# Designing a nanobody against UPF0102 protein GCM10011354_19340

How does a nanobody grip a surface where greasy side chains, charged groups and exposed backbone all lie close together? Covering the nonpolar parts can strip water from polar neighbors, which then need new partners. That is the problem posed by this site of strands, loops and helix on UPF0102 protein GCM10011354_19340, from Nitriliruptoria. Every structure here is a prediction, and every verdict on binding is calculated from those structures rather than measured.

Target sequence, possibly one domain of the protein: MDTNGTCTRPLPATALAGGTRALGRLGEDLAAQHLQADDRLEIVARNWRLSAGELRGELDLVALDHRTGTVVVCEVKTRRDAQHFGGALQAVGPRKRARLRALTGAFLCEAGLGLPHARIDLVAVDLGRHPVLHHVRDAL

Starting nanobody: QVQLVESGGGLVQAEGSLRLSCLVSGDTFGTGLMGWYRQAPGKQREFVARIGSGGFIEYADSVRGRFTISKDNSKKTLYLQMGSLQPEDTAVYYCRLLRRGTYWGQGTQVTVSS

Predicted complex (target, then binder):
């Protein structure tokens, strides 16, 4: 991570040759590989879903930072066209941000984690001409 | 103090089945995120399956359709039903509980012969 909490990672050209995977699935797989490259992080859930009741939705990736005990929820945005990471951040509006926070709370409750530190990151996967991944800590 | 004890491992032929058990003793069972991980010789420990208290279930792609995770709250036991076993499933299998901390069992060996 650089000093502003943003990491930019070039992706290999083979990332575009993902075969039959849907774009969103490919982006989530790449984000998961990125998180797993950090020895402190362990992915503890993917596509965790709450499908009944008033609160509904899905958390794309949930990781645990073993050094701090922080639960890290990663919202993944995948695009084929090149865009600035600022555009991806702005594309997650206030209602979506509020929903992600509520879902994070529901996840913590289900996992029995009480009131640990939690944050929501954005991972923007740009699969255009120059494939790149942007990881913005505590963006949401 | 939470302790996790795995059992049910052993030697089995390819295409065979095994059922692993993980008995949870100590403070609580039924809350938290429980799962199975495995470690083959010379490799890092890898995720196999997990189950949440609210019924959320996730499998690694390599075992989806062949393995089934479940739990029995009255017996304080987590299960992994392993079917269609292949030699690449050979590993030490570990039970894990994530609840106000992370807890691991000591592991049970599964060996799949061809």
């Amino acid at each position: 991570m650089d000093t502003n909490g943003t990491c930019t990672r070039p992706l290999p050209a083979t990332a575009l040759a993902g075969g039959t995977r849907a774009l969103g699935r490919l982006g989530e797989d790449l984000a998961a590989q990125h998180l797993q490259a950090d020895d402190r992080l362990e992915i503890v859930a993917r596509n965790w879903r709450l499908s009944a009741g008033e609160l509904r939705g899905e958390l794309d990736l949930v990781a645990l930072d073993h050094r701090t005990g922080t639960v890290v929820v990663c919202e993944v945005k995948t695009r084929r066209d090149a865009q600035h990471f600022g555009g991806a951040l702005q594309a997650v509006g206030p209602r979506k941000r509020a929903r992600l926070r509520a879902l994070t709370g529901a996840f913590l409750c289900e996992a029995g984690l009480g009131l640990p530190h939690a944050r929501i990151d954005l991972v923007a996967v740009d699969l255009g001409r120059h494939p790149v991944l942007h990881h913005v800590r505590d963006a949401l | 103090q939470v302790q996790l004890v795995e059992s049910g491992g052993g030697l089995v032929q390819a295409e065979g089945s095994l059922r692993l058990s993980c008995l949870v003793s100590g403070d609580t069972f039924g809350t938290g995120l429980m799962g199975w991980y495995r470690q083959a010789p010379g490799k890092q420990r890898e995720f196999v399956a997990r189950i949440g208290s609210g019924g959320f279930i996730e499998y690694a792609d390599s075992v989806r359709g062949r393995f089934t995770i479940s739990k029995d709250n009255s017996k304080k036991t987590l299960y992994l039903q392993m079917g269609s076993l292949q030699p690449e499933d050979t590993a030490v299998y570990y039970c894990r509980l994530l609840r106000r901390g992370t807890y691991w069992g000591q592991g049970t060996q599964v060996t799949v012969s061809s």

Numbering runs sequentially along each chain, with no antibody scheme. In the starting model, the binder's CDR2 lies against target residues I43 to W48 and reaches the backbone of E110. Binder Y37 and R96 engage target E42, binder D61 pairs with target R25, and binder L33 and L98 cover nonpolar side chains. All mutations are in the nanobody, and each trial is built on and compared with the current lead, initially this design.

Trial 1. T102→V weakens the modelled interaction. This CDR3 threonine has no steady contact with the target, yet replacing its hydroxyl with a methyl leaves the binder without a reliable pose. The contacts offer no explanation.

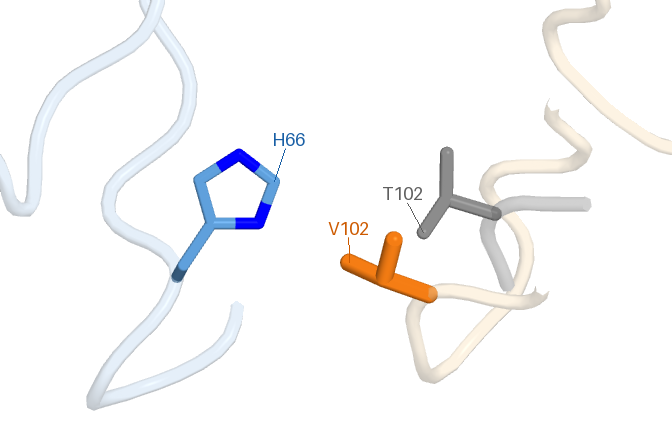
T102→V near target H66, with the old side chain gray, the new one orange and target residues blue. In every panel, a dashed line is a polar contact in that particular model; some don't hold up in repeat predictions, and the text doesn't count them.

Trial 2. With R99→S, the modelled interaction gets weaker. The CDR3 arginine only grazes target G112 and L113, and the serine variant cannot be placed with confidence. So light a contact says little about why.

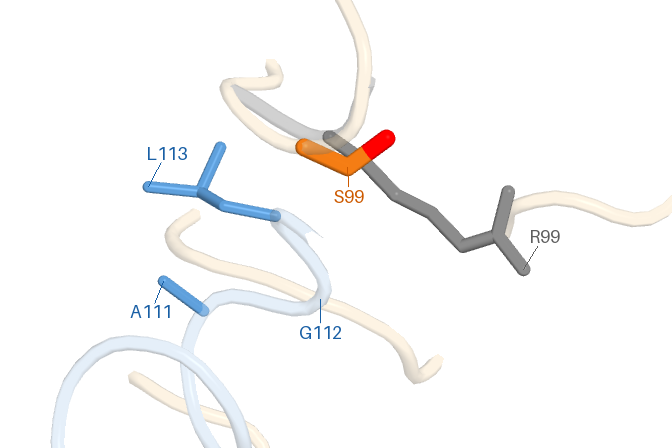
R99→S overlaid on the earlier pose, with target A111, G112 and L113.

Trial 3. G32→N/R100→S gives a weaker modelled interaction. G32 in CDR1 brushes target A111 and G112, while R100 in CDR3 skims target L113. No dependable pose emerges, and the effects of the two mutations cannot be separated.

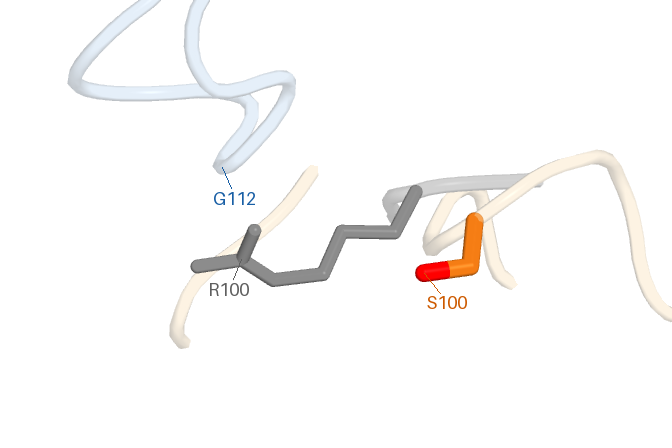
R100→S overlaid on the earlier pose, with target G112.

Trial 4. R96→Y makes the modelled interaction weaker. At the base of CDR3, the arginine forms a salt bridge with target E42, which a neutral aromatic ring cannot reproduce. That loss may be why the variant has no settled pose.

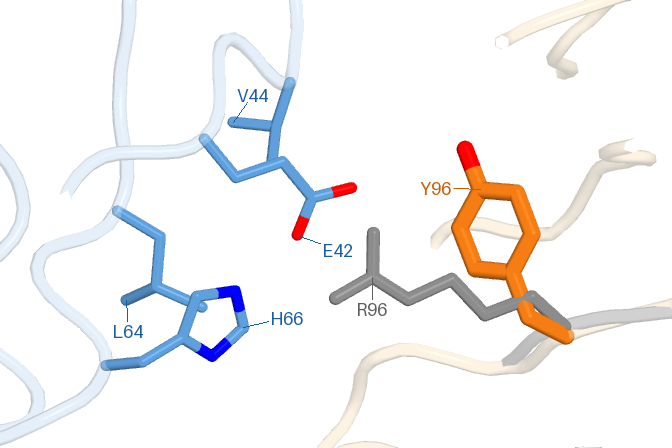
R96→Y overlaid on the earlier pose, with target E42, V44, L64 and H66.

Trial 5. S53→R/F56→N/R100→H makes the modelled interaction much stronger, and this design becomes the current lead. The pose shifts. In CDR2, S53 previously hydrogen-bonded to the backbone of target E110. R53 now lies against that glutamate and uses its own backbone to bond with both the main chain and side chain of E110. N56 gives up the phenylalanine's packing on target A45 and W48, instead bonding to the target's R49 backbone, nestling against L50 and E110, and offering a backbone hydrogen bond to E110. H100 rests on target L113, which the arginine hardly reached. Elsewhere, binder L33 moves from target V44 to F107 and A111, and binder E58 gains contact with target W48. The bonds from binder Y37 to target E42 and binder R50 to target I43 disappear. CDR2 appears to bridge strand and helix more effectively, though this trial alone cannot divide the credit.

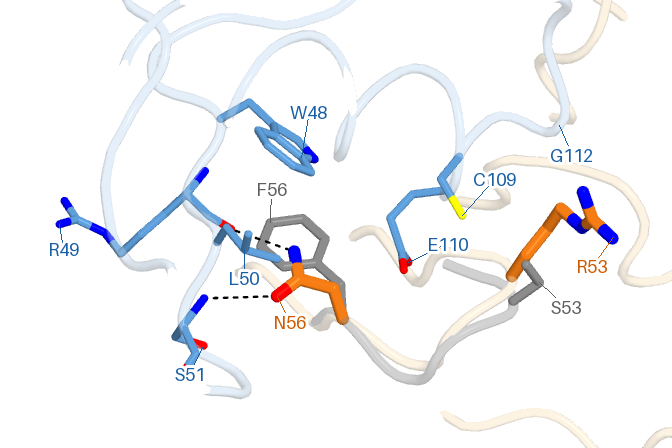
F56→N and S53→R, with the old binder overlaid on the new pose near target W48, R49, L50 and E110.

Trial 6. After G32→L/R53→L/H100→S, the modelled interaction is far weaker. The current lead has G32 just beside target E110 to G112, R53 bonded to target E110 and H100 against target L113. The variant finds no convincing pose. Crowding at 32, a greasy group beside the glutamate and lost packing at 100 are all possible causes.

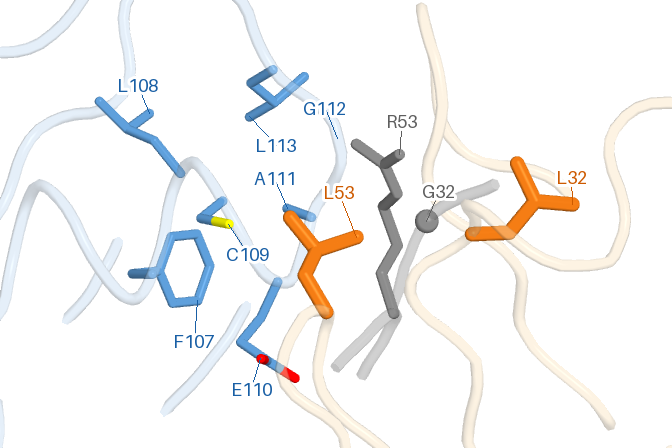
R53→L and G32→L overlaid on the earlier pose, with target F107 through L113.

Trial 7. T31→P/R50→Y/G52→L sharply weakens the modelled interaction. Binder T31 lightly touches target A111 and G112, binder R50 leans on target A45, and binder G52 sits at the edge of target E110. Proline restricts the backbone and leucine needs more room than glycine, so either could disturb the loops. With the pose uncertain, no single mutation can be blamed.

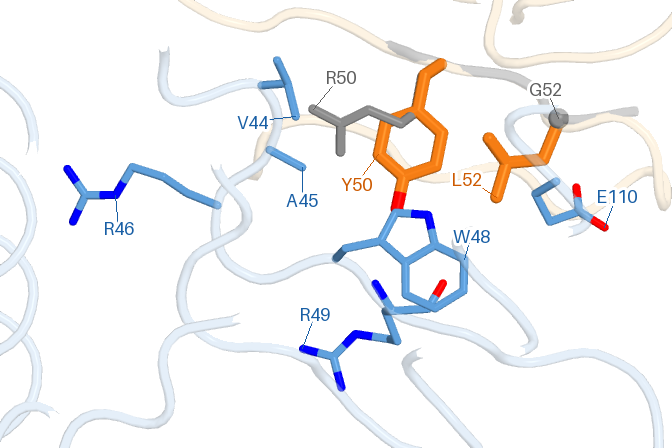
R50→Y and G52→L overlaid on the earlier pose, with target A45, R46, W48 and E110.

Trial 8. E58→D/T102→V strengthens the modelled interaction, and both mutations pass into the current lead. In CDR2, E58 lay against target W48 and R49 and bonded to the R49 backbone. The shorter aspartate leaves W48, keeps the R49 contacts and adds a salt bridge to that arginine. Binder R50 moves from target A45 onto W48 and bonds to the backbone of R46 and N47. In this pose T102 had a hydrogen bond to target E42, whereas valine only rests against it. Binder R96 also loses its E42 salt bridge and its packing on target V44. The gains around CDR2 seem to outweigh these losses.

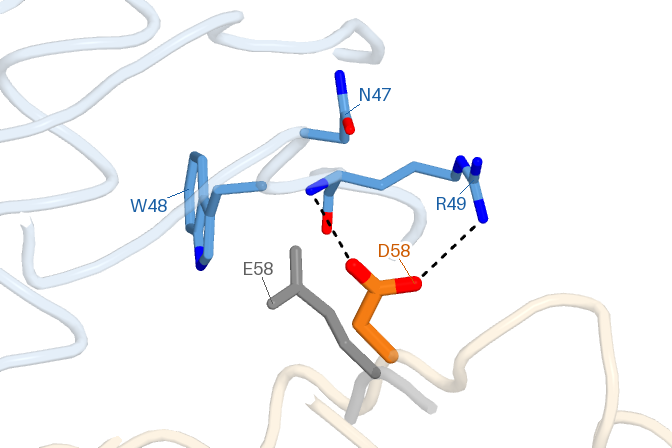
E58→D with target N47, W48 and R49.

Trial 9. The pair R53→S/G54→S yields a weaker modelled interaction. S53 keeps the arginine's backbone pairing and packing with target E110, and adds bonds that include the target's C109 backbone. S54 retains the glycine's backbone bond to E110 and adds one from its hydroxyl, while binder N56 loses its backbone bond to E110. Extra hydrogen bonds evidently do not guarantee a better prediction.

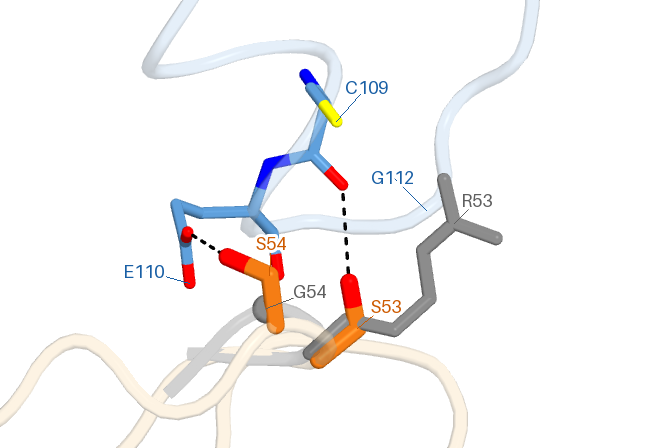
R53→S and G54→S with target C109, E110 and G112.

Trial 10. R53→S alone leaves the modelled interaction much weaker. Serine keeps the backbone pairing with target E110 and bonds to the main chain of C109 and E110, but no longer packs against the glutamate. Binder N56 also loses a bond to the target's S51 backbone. This isolates arginine as important. Its length and positive charge may suit the acidic neighbor, although no salt bridge is seen. Since serine does pack there in trial 9, packing is only part of the story.

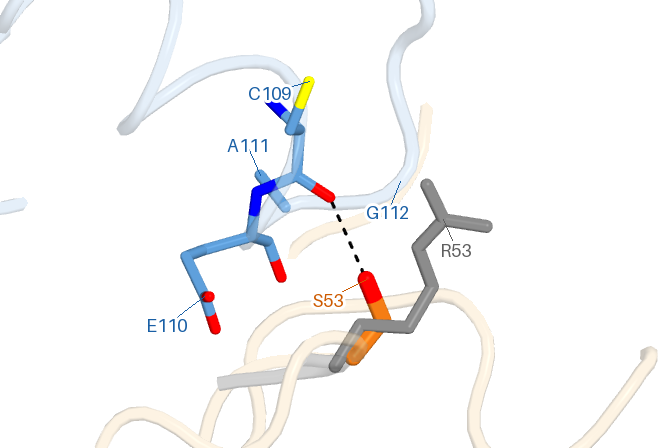
R53→S with target C109, E110, A111 and G112.

Trial 11. With R53→S/G54→T/N56→Y, the modelled interaction weakens greatly. All three original residues bond to target E110, and N56 also ties into the backbone of target R49 and S51. The variant has no trustworthy pose. R53→S is costly enough by itself that little can be concluded about threonine or tyrosine.

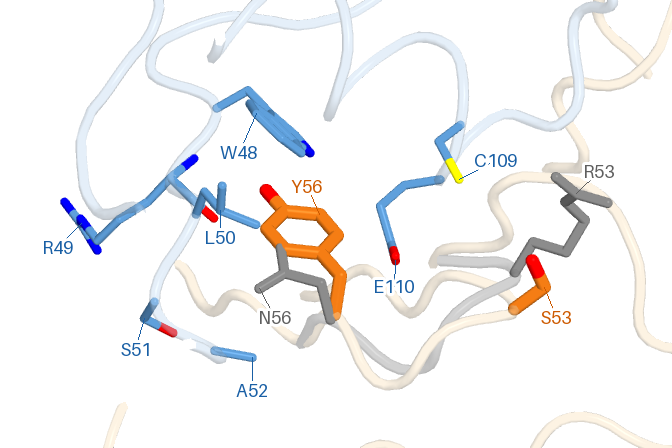
N56→Y and R53→S overlaid on the earlier pose, with target R49, L50, S51 and E110.

Trial 12. H100→R leaves the modelled interaction essentially unchanged, and the current lead keeps histidine. The ring lies against target L113, whereas arginine only brushes L64 and L113. That packing seems dispensable, which points to the CDR2 mutations as the main source of the gain in trial 5.

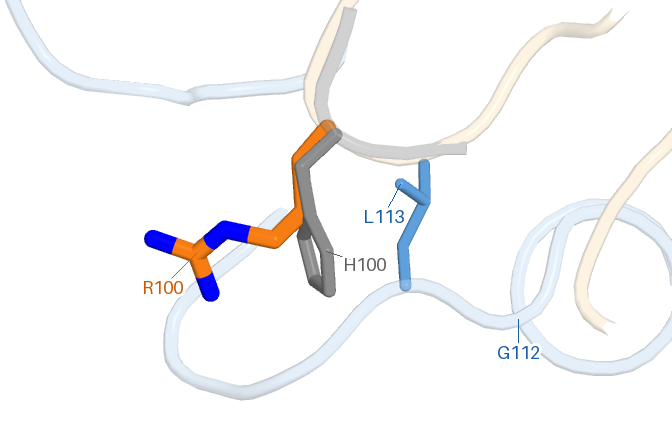
H100→R with target G112 and L113.

Trial 13. D58→E produces a much weaker modelled interaction. Glutamate still touches target R49 and bonds to its backbone, but trades the salt bridge for packing and a hydrogen bond with target W48. Binder R50 and N56 lose their bonds to the backbone of target N47 and S51, respectively. The charge is the same, so the extra methylene probably spoils the fit. Because V102 is still present, this also credits the gain in trial 8 to D58.

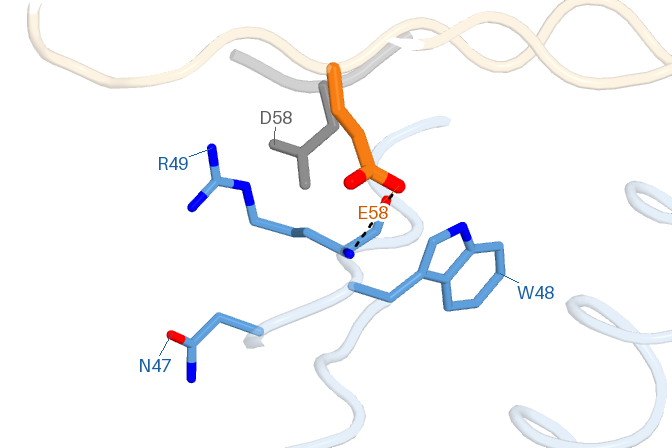
D58→E with target N47, W48 and R49.

Trial 14. F29→L/R53→S/G54→S weakens the modelled interaction substantially. Neither residue at CDR1 position 29 makes steady contact with the target. The serines bond to target E110 much as in trial 9, but binder N56 loses bonds to target S51 and E110, and binder D58 loses its bond to the target's R49 backbone. The larger drop suggests that F29 helps indirectly, perhaps by supporting the loops.

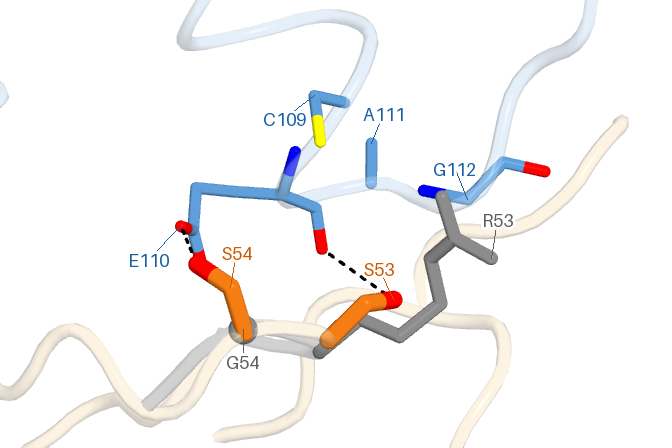
R53→S and G54→S with target C109, E110, A111 and G112.

Trial 15. Under I57→M/R96→K, the modelled interaction gets weaker. Methionine in CDR2 grazes target S51 just as isoleucine does, and lysine preserves the arginine's bond to the target's V44 backbone. The differences lie elsewhere: binder V102 gains contact with target V44, while binder L33 and H100 slip off target F107 and L113. Which mutation is responsible remains open.

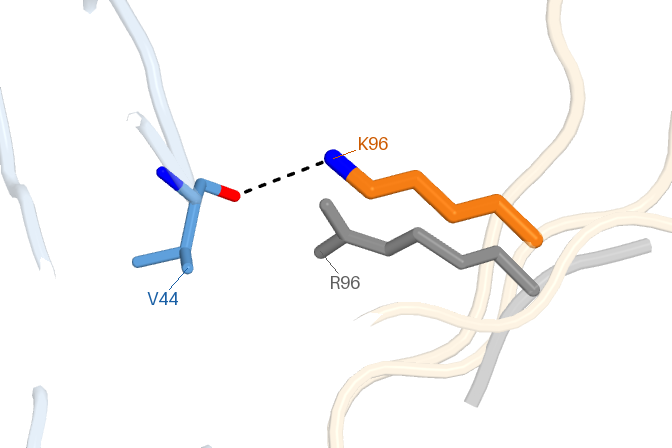
R96→K with target V44.

Trial 16. R50→D/L98→V/H100→N brings a far weaker modelled interaction. In the current lead, R50 lies on target W48 and bonds to the backbone of R46 and N47, L98 in CDR3 covers target V44 and F107, and H100 meets target L113. Every replacement is smaller, and aspartate cannot donate hydrogen bonds as arginine does. Any of these could contribute to the lack of a clear pose.

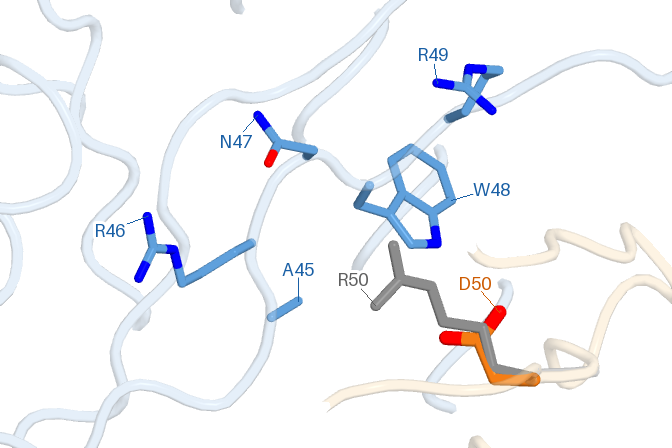
R50→D overlaid on the earlier pose, with target R46, N47 and W48.

Trial 17. With D58→N, the modelled interaction gets stronger, making this the current lead. Asparagine keeps the packing on target R49 and the bond to its backbone. The salt bridge goes, as does the bond from binder R50 to target N47, so the contacts alone do not explain the gain. A neutral amide may be cheaper to remove from water. Across glutamate, aspartate and asparagine, short reach seems to matter more than negative charge.

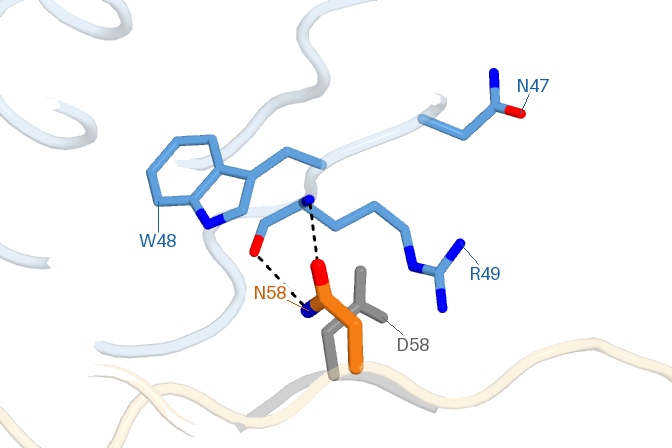
D58→N with target N47, W48 and R49.

The design from trial 17 is the best overall, carrying S53→R/F56→N/E58→N/R100→H/T102→V. Its interface is confidently predicted, and its modelled interaction is far stronger than that of the starting nanobody.

Final sequence: QVQLVESGGGLVQAEGSLRLSCLVSGDTFGTGLMGWYRQAPGKQREFVARIGRGGNINYADSVRGRFTISKDNSKKTLYLQMGSLQPEDTAVYYCRLLRHGVYWGQGTQVTVSS

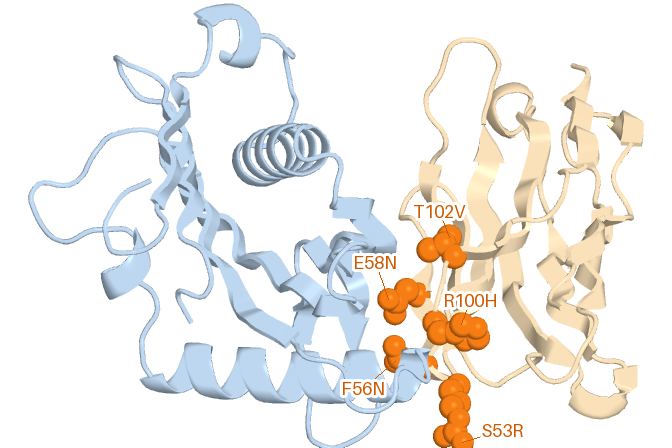
The whole final complex, with the target pale blue, the binder pale orange and side chains that differ from the start as orange spheres.

For this target, the predictions favor a CDR2 that spans the strand around W48 and R49 and the helix end at E110, making hydrogen bonds to exposed backbone. The clearest preferences are arginine at binder position 53, against target E110, and a short polar residue at 58, against target R49, with asparagine ahead of aspartate. Between them, binder G54 bonds to E110 and binder N56 links that glutamate to the backbone of target R49 and S51. Binder R50 covers target W48 and bonds to the R46 backbone. The individual value of these three is less certain, since none is mutated alone.

Around that core, the favored model places binder L33 on target F107 and A111, binder L98 on target V44, and binder R96 at the V44 backbone. Position 100 accepts histidine or arginine, and V102, though resting on target E42, shows no benefit of its own. Framework R64 sits near the like charge of target R49, a possible repulsion that remains untested.

The predictions argue against serine at 53 and glutamate at 58. More tentatively, they discourage replacing F29 or R96, adding bulk at G32 or G52, and shrinking R50 or L98. They reward a side chain's fit more consistently than an added hydrogen bond or salt bridge.